The target, an anti-sigma factor antagonist from Azospira (possibly one domain of it): MDNQAVNRQHNGECSLALEGRLDYSNTVNFHSRCNSLIAMPEASRVILDCGKLTYIDSSGIGALMVINDRVTREGKSLELHNCSSDVKKVLKLVNLHKVLKLV

The starting design, a 93-residue minibinder: SEKEIEELREKLPILEFLLSKLQEVVKEIYEEARKNPEEVKEKIKELKKLIESLKEDLEKLKEEAKKAGDKKIAKDVKKLIKAVEELEKMLDN

Here is the predicted structure of the unmutated complex.
Amino acid sequence: MDNQAVNRQHNGECSLALEGRLDYSNTVNFHSRCNSLIAMPEASRVILDCGKLTYIDSSGIGALMVINDRVTREGKSLELHNCSSDVKKVLKLVNLHKVLKLV
Amino acid sequence: SEKEIEELREKLPILEFLLSKLQEVVKEIYEEARKNPEEVKEKIKELKKLIESLKEDLEKLKEEAKKAGDKKIAKDVKKLIKAVEELEKMLDN
């Protein structure tokens, strides 16, 4: 099962729930789904719910960087919600905590 | 094979972006080393793990590109692998 699900919320928020692993094997699919959310004209905030995300590798981190770059260029925002301490540790290692909104 | 090539072309910039960020972080490490050498030691250990993960993914991408017959991507990936190896050398000092 793909571990990504799209939820729409009122007031220009769109969310995607991540489960399990974000790694080399599923990064392209993740990137594609995020791009679809970013392309929605009513979406101004993209929220990734990381509450069930247990692992992220270099490919996953790269995908988050590319997605944040596109979101920012389009005048929208990206938020990561419910990240575990392990995931936050990896994001902080590459200074993504300075450019991503971690909630 | 056309679908496979398109997926390879999507993976390449993702890994390239991470490499670019890691190059920036490694440069910053030398500035921090003068202030907090013990904390820098731990950061270097974790950076080495992430760089090795990136190298493994680049090796996978290179093999996939060769299998798909995409010489351009395989050549570009080889350049990225060499850049990763330079980062590894910088952190070994």

The site was mostly helical, running from target Thr27, Val28 and His31 across Ser58, Ser59, Ile61, Gly62, Ala63, Met65 and Val66 to Leu93 and Val94. Target loops added Tyr24, Asp57 and Asn95. The binder met it with helices 1 and 2, and every changed residue below is the binder's. All structures and binding effects here were computed, not measured.

## Mutant 1

The changes were Leu18→Ile, Glu46→Asp and Asp57→Glu. Leu18 had touched target Ser58 and Met65, Glu46 target Leu93, and Asp57 target Tyr24 and Ser59. The mutant was predicted to be neutral. Asp46 formed a salt bridge with target Lys89, and Ile18 reached target Ile61 and Gly62, but Glu57 stayed near the like-charged target Asp57. Lost contacts with target His31 and Thr27 may have offset any gain.

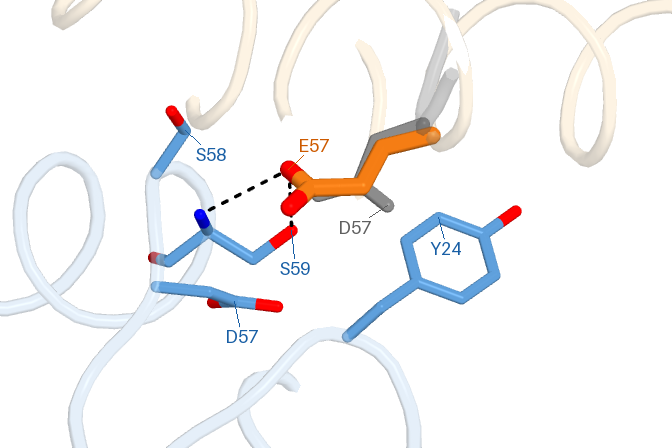
Binder Asp57→Glu beside target Tyr24, Asp57, Ser58 and Ser59, with the old side chain gray, the new one orange and target residues blue. The close-ups each come from a single predicted structure, whose polar contacts are dashed; a bond that most other predictions lack is treated as absent in the text.

## Mutant 2

Leu47→Lys and Leu61→Phe altered helix 2, where Leu47 had rested on target Leu93 and Leu61 had a backbone hydrogen bond with target Tyr24. Computed binding went down sharply. The binder could not be placed reliably, so contacts offered no explanation.

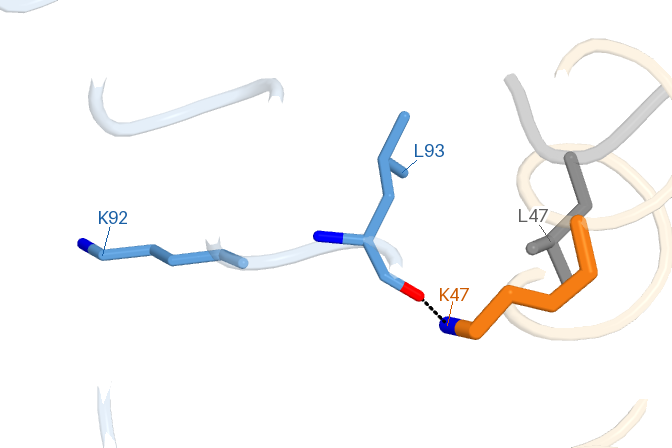
Binder Leu47→Lys near target Lys92 and Leu93.

## Mutant 3

Ile14→His came with Leu50→Ala. Ile14, on helix 1, had covered target Thr27, Gly62 and Ala63, while Leu50, on helix 2, lay against target Ser58 and Ile61. The pair was predicted to be strongly deleterious. His14 traded target Thr27 for Val66, and Ala50 only grazed target Leu93. A polar ring on a nonpolar patch and a gap left by alanine were both plausible costs.

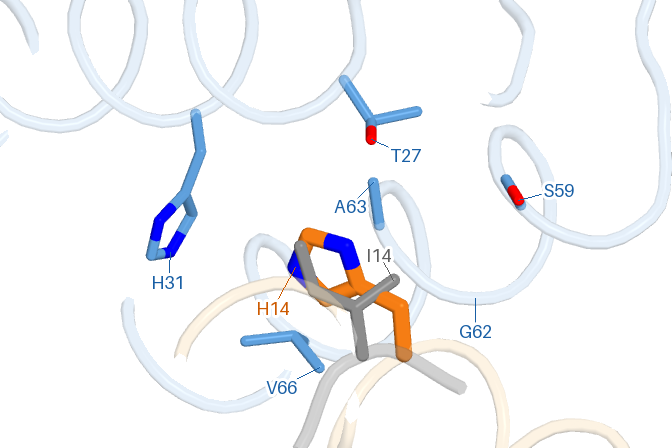
Binder Ile14→His with target Thr27, His31, Ser59, Gly62, Ala63 and Val66.

## Mutant 4

Glu10→Met replaced a residue that touched target Val28 and hydrogen-bonded to target His31; Leu54→Phe replaced one with a backbone hydrogen bond to target Ser58. Computed binding was essentially unchanged. Met10 kept only target Val28, and Phe54 touched target Ser58 without the bond, suggesting that neither hydrogen bond was essential.

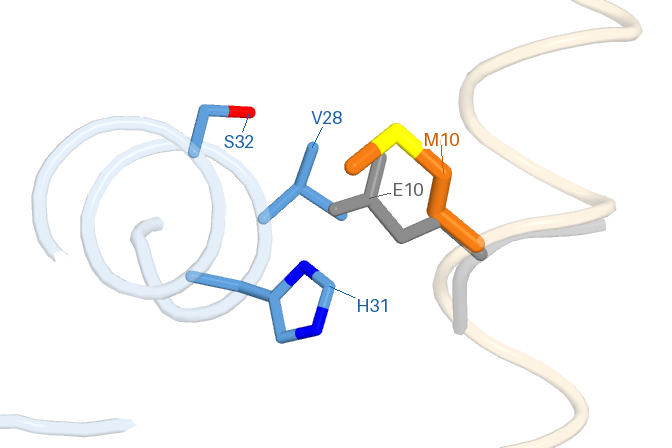
Binder Glu10→Met near target Val28, His31 and Ser32.

## Mutant 5

Glu10→Thr and Leu15→Gln changed the residues facing target Val28 and His31, and target Ser59, respectively. They were predicted to stabilize the complex, and this mutant became the running best. Thr10 retained both neighbors, Gln15 hydrogen-bonded to target Ser59, and Ile14 shifted from target Thr27 toward Ser59 and Val66. An amide plausibly suited the serine hydroxyl better than leucine had, though neither change was tested alone.

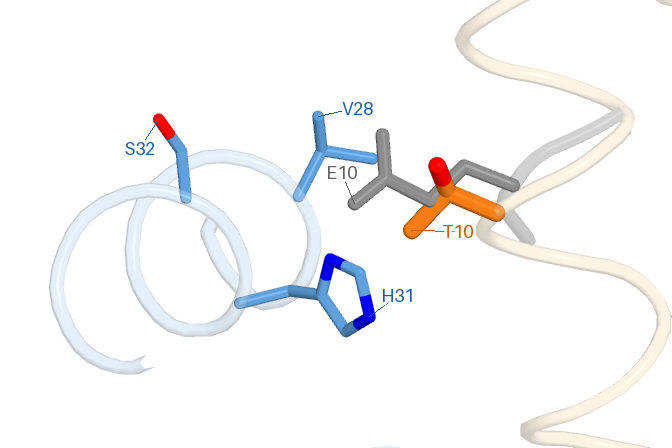
Binder Glu10→Thr near target Val28, His31 and Ser32.

## Mutant 6

Ile14→Glu, Leu50→Ile and Leu61→His were combined. Ile14 had spanned target Ser59, Gly62, Ala63 and Val66, Leu50 target Ser58 and Ile61, and Leu61 had bonded to target Tyr24. Computed binding fell steeply. Glu14 hydrogen-bonded to target Thr27 and His31, and His61 kept the backbone bond, but Ile50 touched only target Leu93. The new bonds probably could not repay burying a charge and losing leucine's fit.

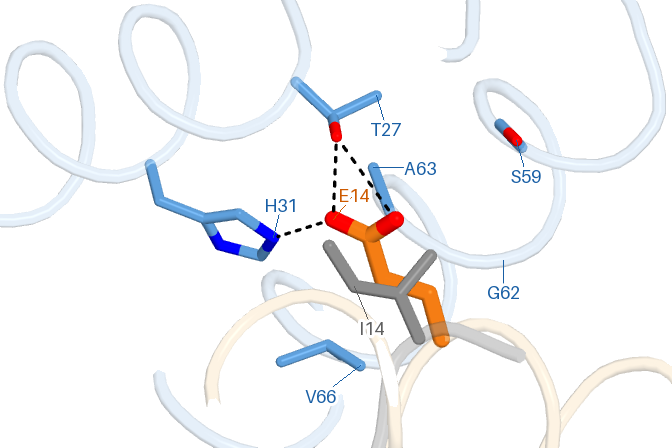
Binder Ile14→Glu with target Thr27, His31, Ser59, Gly62, Ala63 and Val66.

## Mutant 7

This mutant carried Gln15→Asp, Glu46→Gln and Asp57→Met. Gln15 had hydrogen-bonded to target Ser59, Asp57 to target Ser58 and Ser59, and Glu46 had touched target Leu93. The set was predicted to destabilize the complex greatly. Gln46 kept its contact, but Asp15 lost touch and Met57 made no hydrogen bonds. Depriving the target's serines of these partners may have outweighed removing the repulsion from target Asp57.

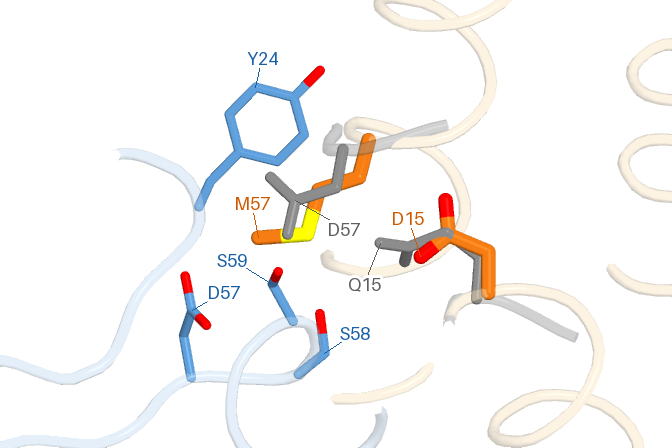
Binder Asp57→Met and Gln15→Asp around target Tyr24, Asp57, Ser58 and Ser59.

## Mutant 8

Ile14→Arg and Leu50→Met changed the residues over target Gly62 and Ala63, and target Ser58 and Ile61, respectively. The predicted effect was severely deleterious. Arg14 hydrogen-bonded to target His31, while Thr10 lost its contacts and Met50 exchanged target Ser58 for Val94. The long, charged arginine may have crowded out Thr10, though methionine could share the blame.

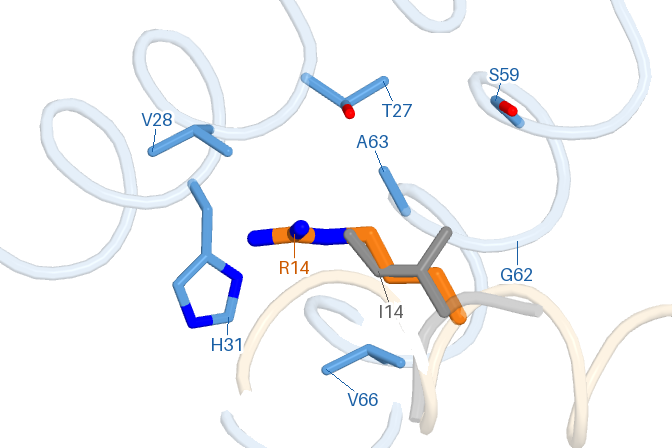
Binder Ile14→Arg with target Thr27, Val28, His31, Ser59, Gly62, Ala63 and Val66.

## Mutant 9

Thr10→Tyr, Ile14→Tyr and Glu46→Asn replaced residues touching target Val28 and His31, the target's Gly62 patch, and target Leu93, respectively. Computed binding went down. Tyr10 and Asn46 kept those neighbors, and Tyr14 hydrogen-bonded to target His31 and the Thr27 backbone. However, Phe17 lost target Asp69 and Leu18 lost target Ile61, so the bulky rings may have displaced helix 1.

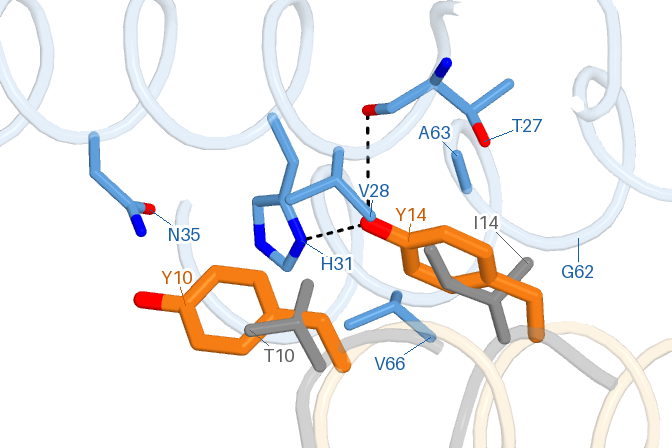
Binder Ile14→Tyr and Thr10→Tyr with target Thr27, Val28, His31, Asn35, Gly62, Ala63 and Val66.

## Mutant 10

Phe17→Leu, Asp57→Glu and Lys60→Arg came together. Phe17 had covered target Met65, Val66 and Asp69, Asp57 had bonded to the target's serines, and Lys60 had leaned on target Tyr24. Computed binding dropped a long way. Leu17 lost target Asp69, and Ile14 lost target Ser59 and Val66, while Glu57 and Arg60 kept similar partners. These modest shifts did not explain so large a fall.

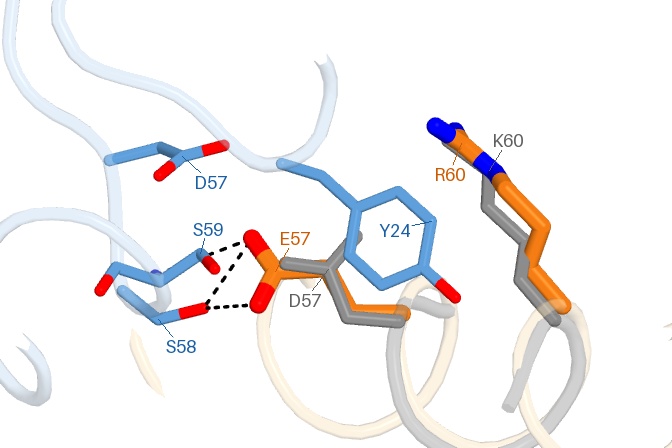
Binder Asp57→Glu and Lys60→Arg beside target Tyr24, Asp57, Ser58 and Ser59.

## Mutant 11

Phe17→His and Leu18→Arg replaced neighbors that had touched target Met65, Val66 and Asp69, and target Ser58 and Ile61, respectively. They were predicted to be highly destabilizing. His17 hydrogen-bonded to target Asp69 and Arg18 to target Ser58, but both Arg18 and Leu50 were out of contact with target Ile61. Polar groups probably served this hydrophobic center poorly.

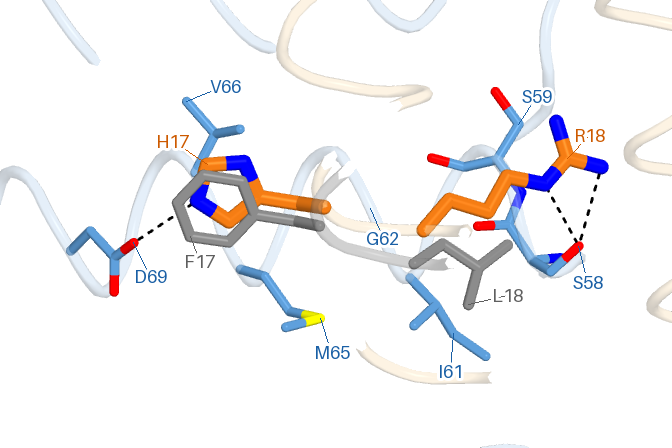
Binder Phe17→His and Leu18→Arg with target Ser58, Ser59, Ile61, Gly62, Met65, Val66 and Asp69.

## Mutant 12

Leu54→Ile and Leu61→Arg changed residues with backbone hydrogen bonds to target Ser58 and Tyr24, respectively. The mutant was predicted to be deleterious. Both new residues touched the same partners without those bonds, and Ile14 slid from target Ser59 and Ala63 toward His31. The binder may have settled into a poorer fit.

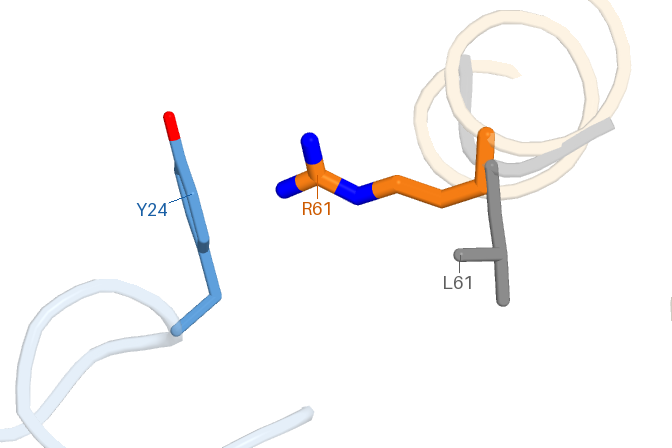
Binder Leu61→Arg beside target Tyr24, with the old binder laid onto the new pose.

## Mutant 13

Lys43→Gln and Leu50→Pro lay on helix 2, where Lys43 had skimmed target Leu93 and Leu50 had met target Ser58 and Ile61. Computed binding went down heavily. Gln43 made no lasting contact, and Pro50 lost target Ile61. Proline likely removed useful packing and strained the helix too.

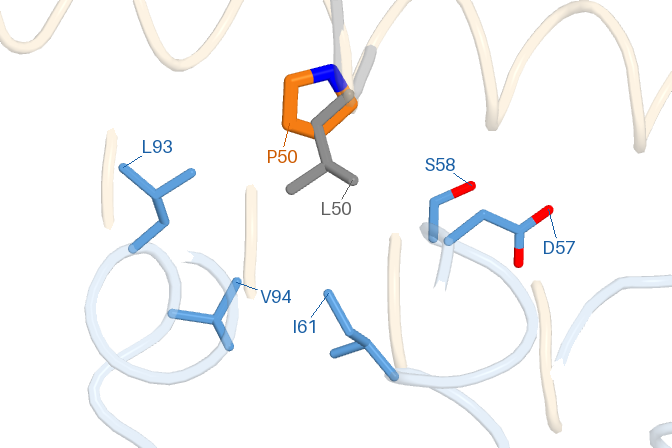
Binder Leu50→Pro near target Asp57, Ser58, Ile61, Leu93 and Val94.

## Mutant 14

Gln15→Asn shortened a hydrogen-bond partner of target Ser59, and Phe17→Ile replaced the ring over target Met65, Val66 and Asp69. The prediction was neutral. Asn15 no longer held the target, while Ile17 touched target Gly62, Met65 and Val66. Apparently neither the bond nor the ring was indispensable, unless the changes offset each other.

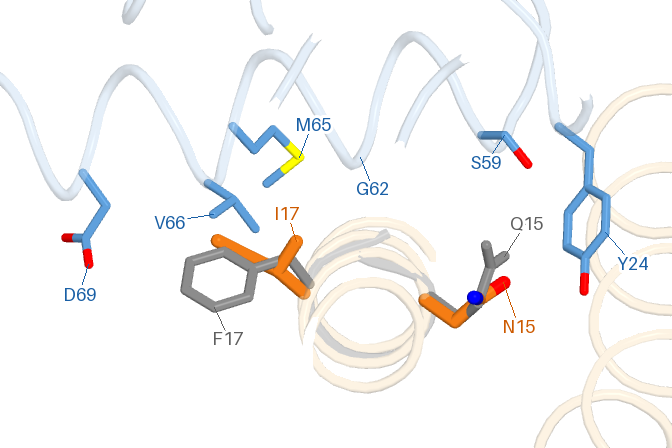
Binder Phe17→Ile and Gln15→Asn with target Tyr24, Ser59, Gly62, Met65, Val66 and Asp69.

## Mutant 15

Gln15→Glu, Val25→Pro and Glu46→Gly altered residues contacting target Ser59, Val94 and Leu93, respectively. They were predicted to destabilize the complex. Glu15 kept the hydrogen bond, but Pro25 and Gly46 only brushed the target. Both favor helices poorly and may have loosened this end of the interface; an added negative charge near target Asp57 was another possible cost.

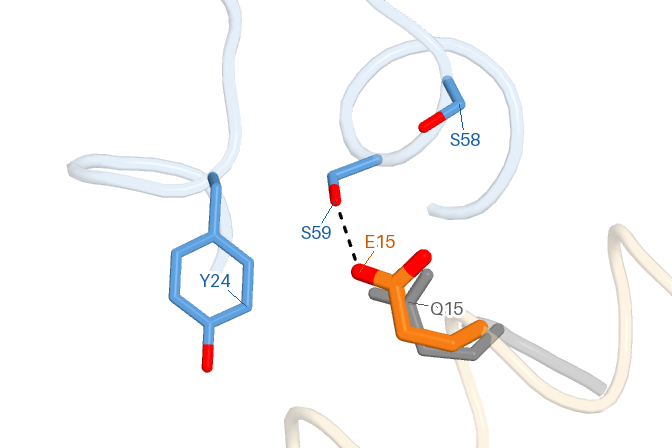
Binder Gln15→Glu near target Tyr24, Ser58 and Ser59.

## Mutant 16

The changes were Leu54→Ser, Asp57→His and Met90→Lys. Leu54 had a backbone bond to target Ser58, Asp57 had bonded to target Ser58 and Ser59 close to target Asp57, and Met90, on helix 3, had no regular target contact. Computed binding went up, making this the running best. His57 kept the serine bonds and lay against target Tyr24 and Asp57. Ser54 made only slight contact, and Lys90 stayed clear. Relieving repulsion while preserving hydrogen bonds was the likeliest reason, although His57 was not isolated.

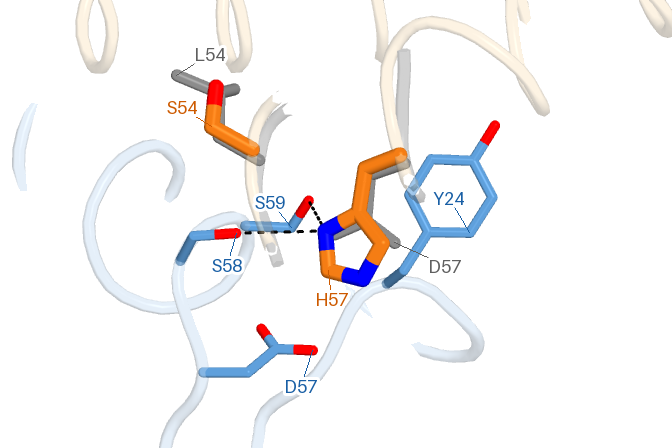
Binder Asp57→His and Leu54→Ser with target Tyr24, Asp57, Ser58 and Ser59.

## Mutant 17

Leu18→Phe, Leu22→Met and Lys43→Arg followed. Leu18 had touched target Ser58 and Ile61, while Leu22 and Lys43 had grazed target Val94 and Leu93, respectively. Computed binding held level. Phe18 and Met22 kept the same neighbors, and Arg43 hydrogen-bonded to target Asn95 and the Leu93 backbone. Such peripheral bonds perhaps added little, or were offset by Leu50 losing target Ser58.

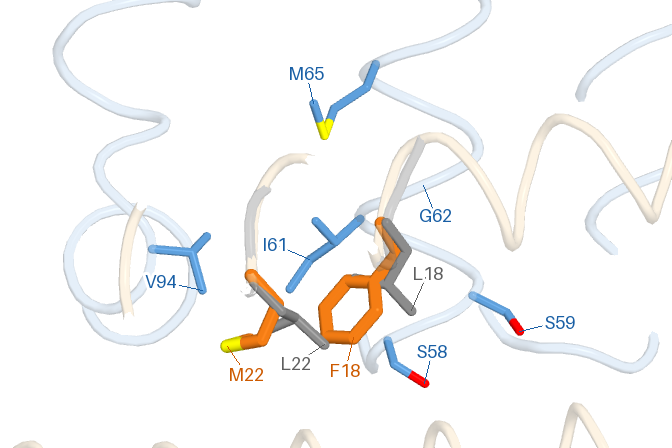
Binder Leu18→Phe and Leu22→Met with target Ser58, Ser59, Ile61, Gly62, Met65 and Val94.

## Mutant 18

Glu7→Gln, Thr10→Val and Lys60→Gln replaced residues touching target Val28, target Val28 and His31, and target Tyr24, respectively. The mutant was predicted to be neutral. All those contacts persisted, suggesting that they depended little on charge or on threonine's hydroxyl.

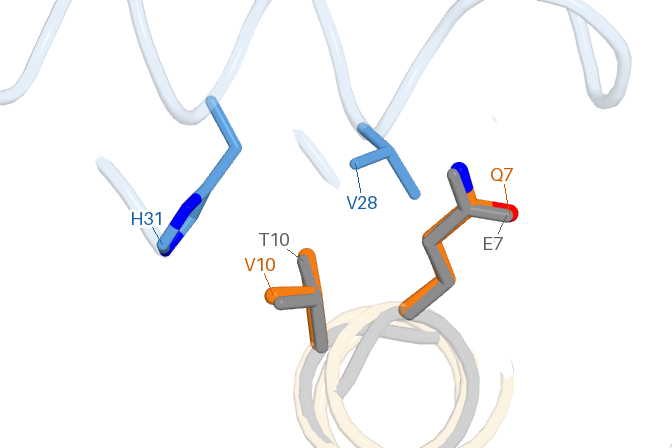
Binder Thr10→Val and Glu7→Gln beside target Val28 and His31.

## What the target wants

Mutant 16 was the overall best, carrying Glu10→Thr, Leu15→Gln, Leu54→Ser, Asp57→His and Met90→Lys. Its computed binding was far above the starting design's, and its interface was confidently predicted.

Its sequence: SEKEIEELRTKLPIQEFLLSKLQEVVKEIYEEARKNPEEVKEKIKELKKLIESSKEHLEKLKEEAKKAGDKKIAKDVKKLIKAVEELEKKLDN

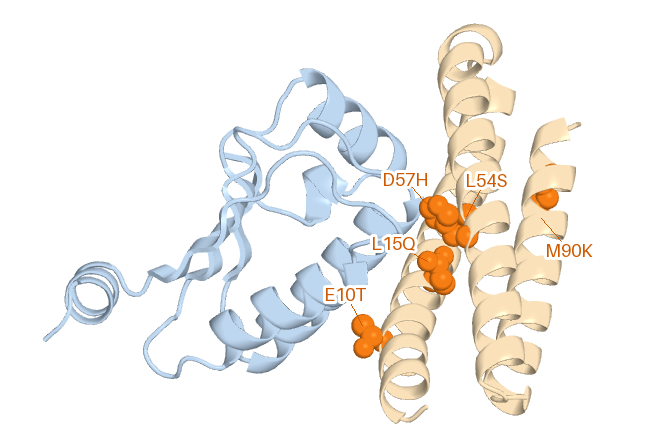
The final complex, with the target pale blue, the binder pale orange and side chains that differ from the start as orange spheres.

The predictions favored a hydrophobic center: binder Ile14 over target Gly62 and Ala63, Phe17 over target Met65 and Val66, and Leu18 and Leu50 against target Ser58 and Ile61. Every mutant replacing Ile14 or Leu50 lost computed binding, though always alongside other changes. Isoleucine at binder position 17, and isoleucine or phenylalanine at 18, appeared tolerable.

Around the target's serines, the predictions favored uncharged hydrogen-bonding side chains, namely binder Gln15 and His57, with histidine avoiding repulsion from target Asp57. Compact threonine or valine suited binder position 10, and keeping Leu61 beside target Tyr24 looked safest. They disfavored charged or bulky polar residues in the center, even ones making new hydrogen bonds, along with acids at binder position 15 and proline or glycine in the contacting helices.